The starting design is an 88-residue helical minibinder that lays its second and third helices against L-rhamnose mutarotase from Alphaproteobacteria.

Target sequence: MRHCLALDLVDDADAIARYEAWHAPGAVPAAVTRSIRDADIIDMEIWRAHDRLFMIMETGPGFSPNAKAAADMASEDVQAWERLMWEFQRPLPQAAPGEKWVAMRRIYALSQQPS

Starting binder sequence: PTDEEIKAILDPKMTALKAEIERLIAETKAAPNMDPHTRPYIISQLSMRYRLLTNLQADPDAPVDVLKTPVARVAKFNEEVKAVLAAQ

Folding the sequences together gives this model.
């Protein structure tokens, strides 16, 4: 299943560059990557335009957001990563309390258009 | 112990922790001399934990056998916030 999510960054050029450096191949802590794979997330990409992020992820049938959130809360290494990410991330003004990545609604699909 | 017995123990604790989080958010907002970078961080972290507990309580498929550790870590974070507030 495809999920699309939005998040902003602090609008500072040096902070944005550091955020990107932390996501370079091999820079992300192994525990973070392991958490993603263990949750049955088949693939995940983060895209940036200016201070805006777009995440697209593909999940398998075993994916449970609540199970991943519980496992992440139990993991000191994941929590340390989340503390570091807070330095760079700016939740959307419309995010609910405690929400960081905001799920996006698909409003157009070519596959659903008439032949 | 059965999943029902574990949930019966953890659910009231999660409810109590959420009530505590509500109080801690209000106290953090009202703290007169708190560092302006620390205040929004604590509020965000408390709000995320409140949301986590709410979602786990509402989910009939929540992973009951692995809930003890996340709940304990939320409780520990609440105690750390109390210590920060007491030092203000």

Binder helix 2 supplies most of the interface. Its Y41 and S44 rest on target W86, while its S47, M48 and R51 follow the target loop from P97 to E99. Binder R49, L52 and L56 meet a helical stretch of the target from N66 to M73. From helix 3, binder P70 and R73 cover target M73 and A74, and the arginine also pairs with target E76. All structures here are models, and every effect on binding comes from a calculation on the interface rather than from an experiment.

## Variant 1: R51H

With R51H, predicted binding is far weaker than for the start. Binder R51 lies along target G98 and E99 and forms a salt bridge with the glutamate. Histidine exchanges these contacts for a hydrogen bond to the backbone of target P97, which apparently cannot make up for arginine's reach and charge.

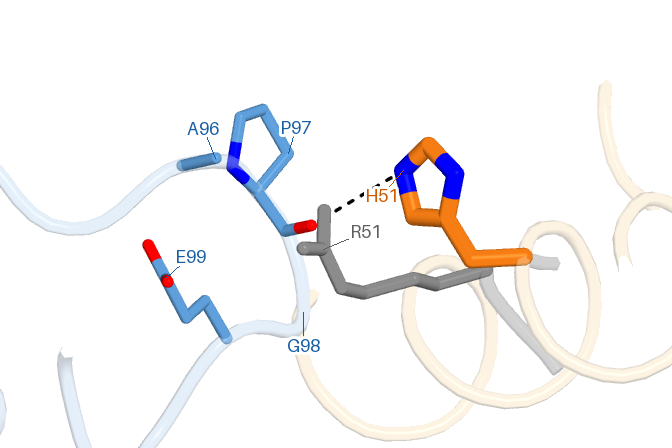
R51H beside target P97, G98 and E99, with the old side chain in gray, the new one in orange and target residues in blue. Each close-up shows one of several predicted models, with close polar atoms joined by dashes; some don't hold up in repeat predictions, and the text doesn't count them.

## Variant 2: R51V

R51V is also a far poorer predicted binder, so the start remains the incumbent. Valine only grazes target P97 and G98, and the salt bridge disappears. Together with the histidine result, this suggests that a long, positive side chain suits the position.

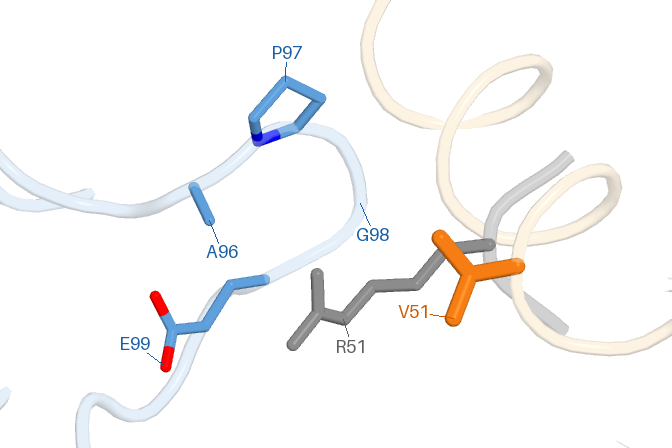
R51V with the target loop from A96 to E99.

## Variant 3: S44M

S44M is expected to help, and this variant becomes the incumbent. Serine touches only target W86, whereas methionine keeps that contact and extends to target P91, G98, E99 and K100. Binder Y41 also picks up target R83. The flexible, nonpolar side chain probably fills space between the tryptophan and the loop that serine leaves empty.

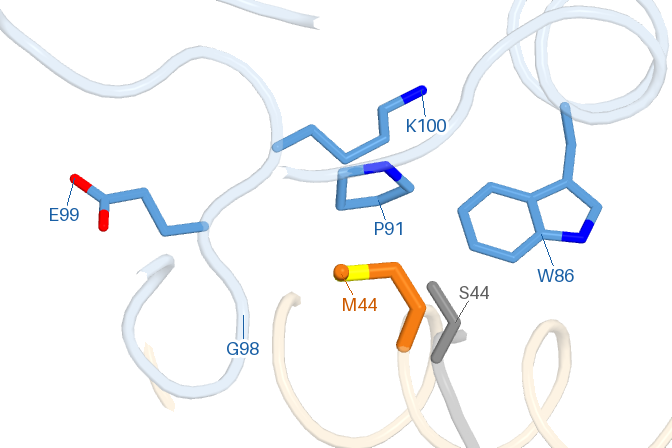
S44M among target W86, P91, G98, E99 and K100.

## Variant 4: P70A

Adding P70A gives a better predicted binder, and the incumbent now carries S44M+P70A. The proline in binder helix 3 sits against target A70, M73 and A74, while its replacement hardly reaches target A70. Binder H37 and P40 gain contact with target W86, although binder D59 loses its hydrogen bond to target N66. Removing the ring may let the binder settle toward the tryptophan.

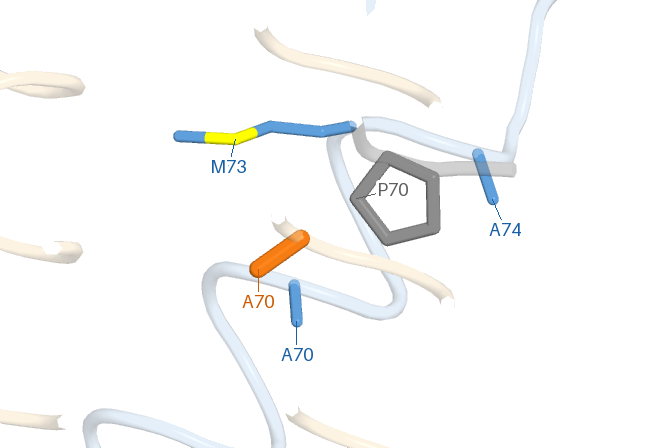
Binder substitution P70A opposite target A70, M73 and A74.

## Variant 5: R49Y

Predicted binding is much weaker with R49Y. In the incumbent, binder R49 leans on target M73 and donates a hydrogen bond to target Q79. Tyrosine retains only the methionine contact, and binder H37 and P40 come away from target W86. Both the missing bond and the altered seating could contribute.

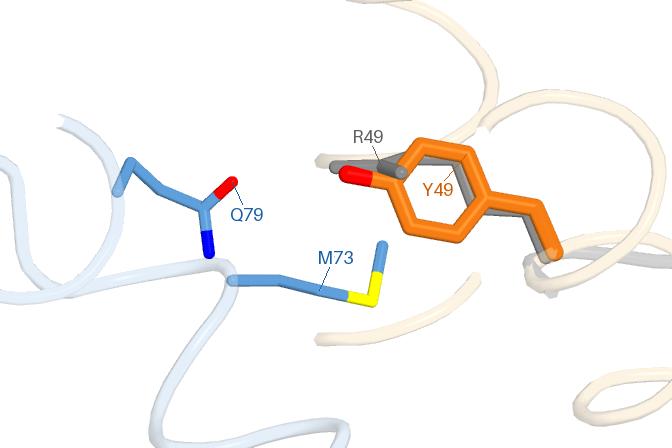
R49Y next to target M73 and Q79.

## Variant 6: S47N

S47N leaves predicted binding essentially unchanged and is not kept. Serine and asparagine both rest against target P97, and the amide finds no hydrogen-bond partner on the target. A salt bridge appears elsewhere, between binder K76 and target E76, without evident benefit.

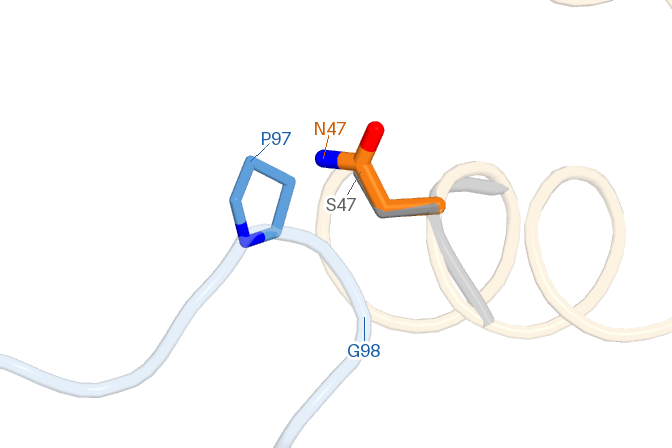
S47N alongside target P97 and G98.

## Variant 7: H37W

H37W is expected to make little difference, so histidine stays. Binder H37 touches target W86 and E87, whereas tryptophan touches only W86. The bridge from binder K76 to target E76 shows up again. A larger ring seems to offer no net advantage at this end of helix 2.

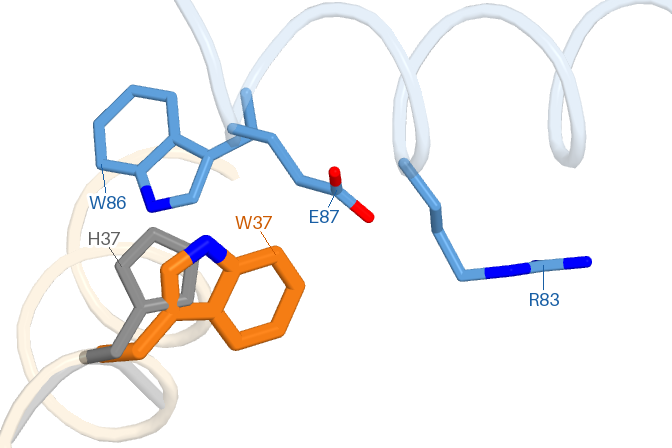
H37W near target R83, W86 and E87.

## Variant 8: Y41L

Y41L is about as good a predicted binder as the incumbent, which stands. Tyrosine spans target R83 and W86; leucine holds only W86, and binder P40 loses touch with that residue. Nonpolar contact with the tryptophan may be what counts at binder position 41, with the aromatic ring optional.

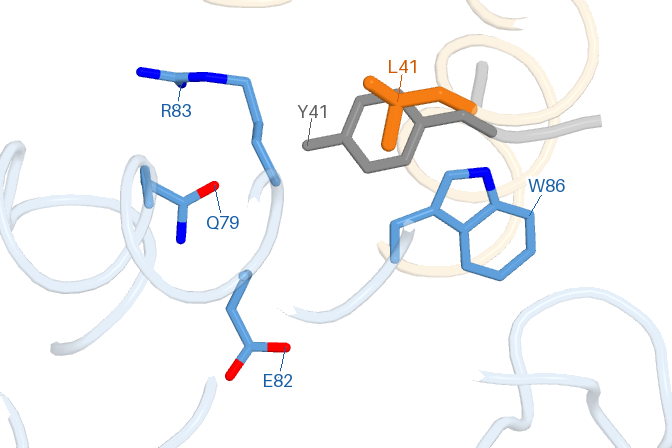
Y41L facing target Q79, E82, R83 and W86.

## Variant 9: R49N

R49N is expected to hurt badly. Asparagine still meets target M73 but makes no hydrogen bond to target Q79, and binder H37 and P40 again leave target W86. Since a large aromatic and a small amide suffer the same losses, arginine's combination of length and a hydrogen-bonding tip is probably what matters.

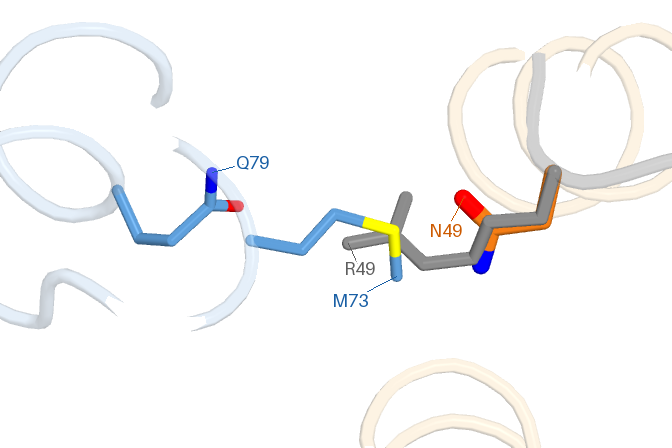
R49N with target M73 and Q79.

## Variant 10: S47F

Predicted binding holds steady with S47F, and serine is retained. Phenylalanine lies against target P97 just as serine does, with no other change in contacts. Binder position 47 appears indifferent to both size and polarity among the residues tried.

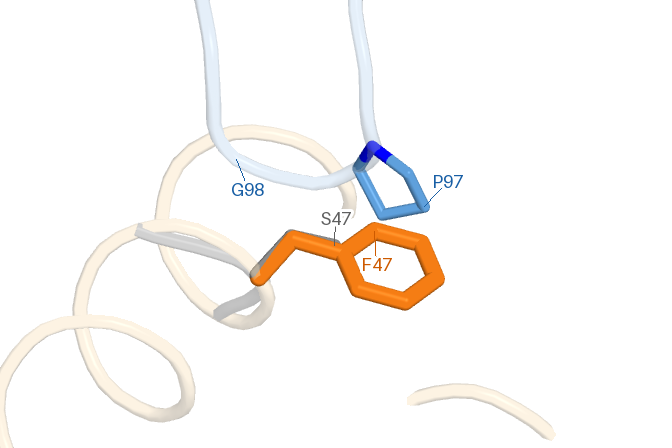
S47F beside target P97 and G98.

## Variant 11: N55Y

N55Y makes a much poorer predicted binder. Binder N55 only brushes target N66, and tyrosine makes fuller contact with it. Meanwhile binder V66 loses target A67, and binder T69 shifts from target A70 to A74. The bulky ring may disturb how helix 3 sits, though the contacts do not clearly explain so large a penalty.

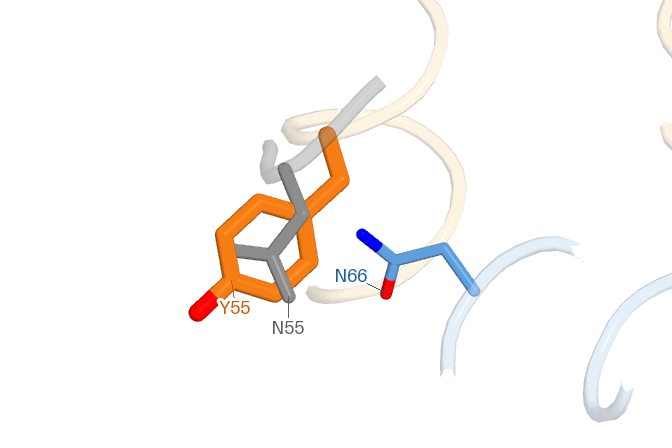
N55Y next to target N66.

## Variant 12: M48G

With M48G, predicted binding is far weaker. Binder M48 covers target G98, which glycine scarcely reaches, and no other contacts change. A target glycine leaves its backbone open to close packing, so losing that cover is a plausible cause. Glycine may also destabilize binder helix 2.

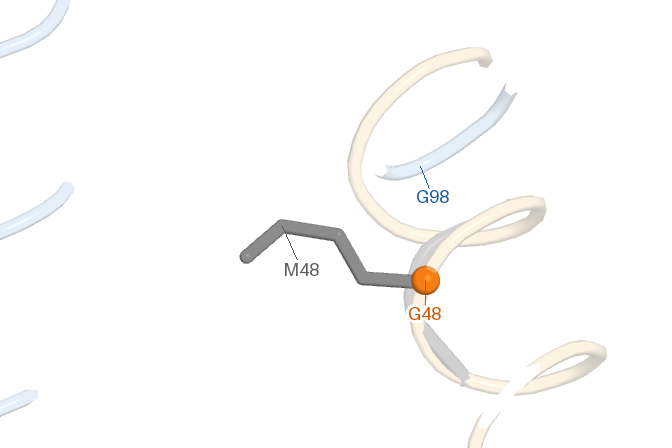
M48G opposite target G98.

## Variant 13: M44F

M44F is a poorer predicted binder than the incumbent. Phenylalanine keeps target W86, G98, E99 and K100 but misses P91, and binder H37 and P40 lose target W86. Binder R51 regains its bridge to target E99, which the incumbent lacks, yet this does not compensate. The rigid ring presumably fits the space less well than methionine.

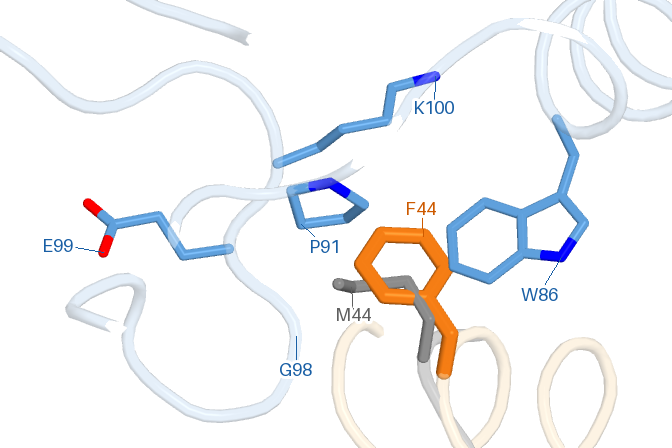
M44F among target W86, P91, G98, E99 and K100.

## Variant 14: Y41D

Y41D is expected to hurt. Aspartate keeps target W86 and gives up target R83, as leucine does without penalty, so the likelier problem is a charge set against the tryptophan. The neighboring packing also loosens, with binder H37 and P40 leaving target W86 and binder M44 leaving target P91.

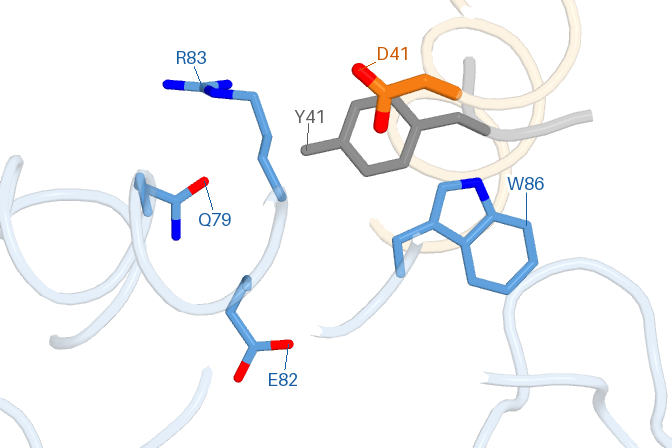
Y41D facing target Q79, E82, R83 and W86.

## Variant 15: R73A

Predicted binding is stronger with R73A, which joins S44M+P70A in the incumbent. By this stage binder R73 no longer has its original salt bridge, and alanine preserves its remaining contacts with target M73 and A74. Binder K76 now pairs with target E76, but that bridge also forms in the neutral S47N and H37W variants, so it is unlikely to be the whole explanation. Shedding a long, charged side chain with no polar partner on the target may matter as well.

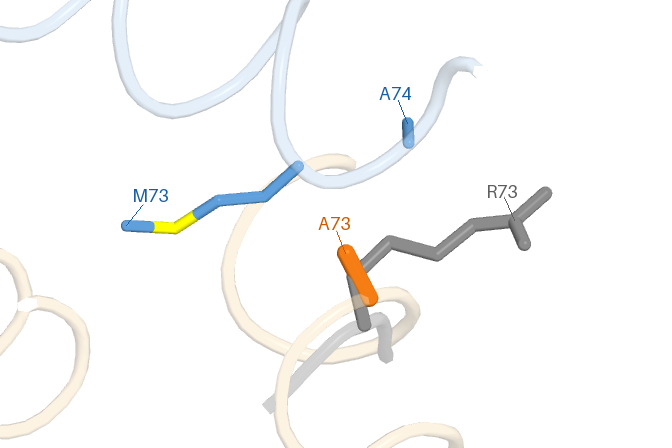
Binder substitution R73A against target M73 and A74.

## Variant 16: L56I

L56I has no appreciable effect on predicted binding and is not carried forward. Both isomers touch target N66 and the other contacts stay the same, suggesting that the branch point of the side chain matters little here.

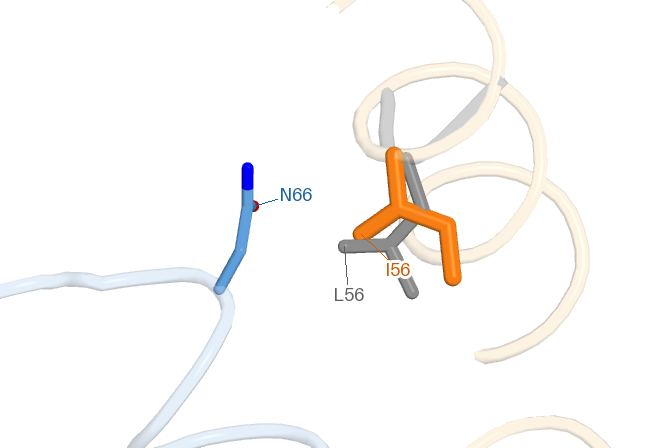
L56I beside target N66.

## The final design and what the target favors

The best design is S44M+P70A+R73A, a far better predicted binder than the start, with a confidently modelled interface.

Final binder sequence: PTDEEIKAILDPKMTALKAEIERLIAETKAAPNMDPHTRPYIIMQLSMRYRLLTNLQADPDAPVDVLKTAVAAVAKFNEEVKAVLAAQ

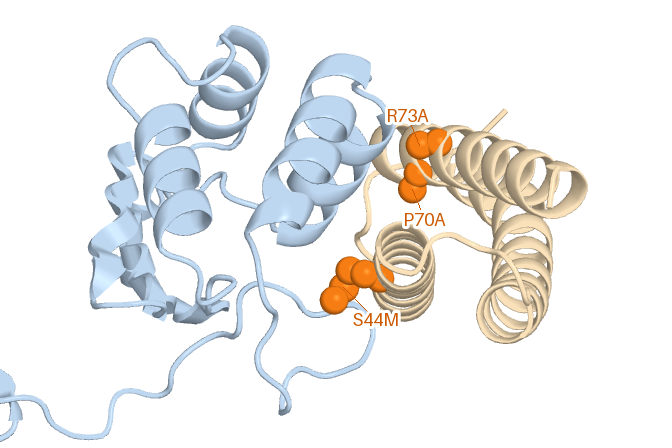
The whole final complex, with the target in pale blue, the binder in pale orange and the side chains changed by S44M+P70A+R73A as orange spheres.

The predictions favor a binder whose helix 2 covers target W86 and the nearby loop with largely nonpolar side chains. On the binder, that means a flexible methionine at 44 in preference to serine or phenylalanine, tyrosine or leucine at 41, and methionine at 48 over target G98. Arginine is preferred at binder position 49, where it reaches both target M73 and Q79. It is also preferred at binder position 51, although that was tested only in the starting design and R51 is not among the final contacts.

Along the target's helical stretch from N66 to A74, binder L52 and L56 supply packing, and the models favor small alanines at binder positions 70 and 73. Binder positions 37, 47 and 56 accept the substitutions tried without gain. The changes to avoid in the binder, by these predictions, are replacing R49 or R51, stripping the side chain from 48, putting a negative charge at 41, and introducing a bulky ring at 55.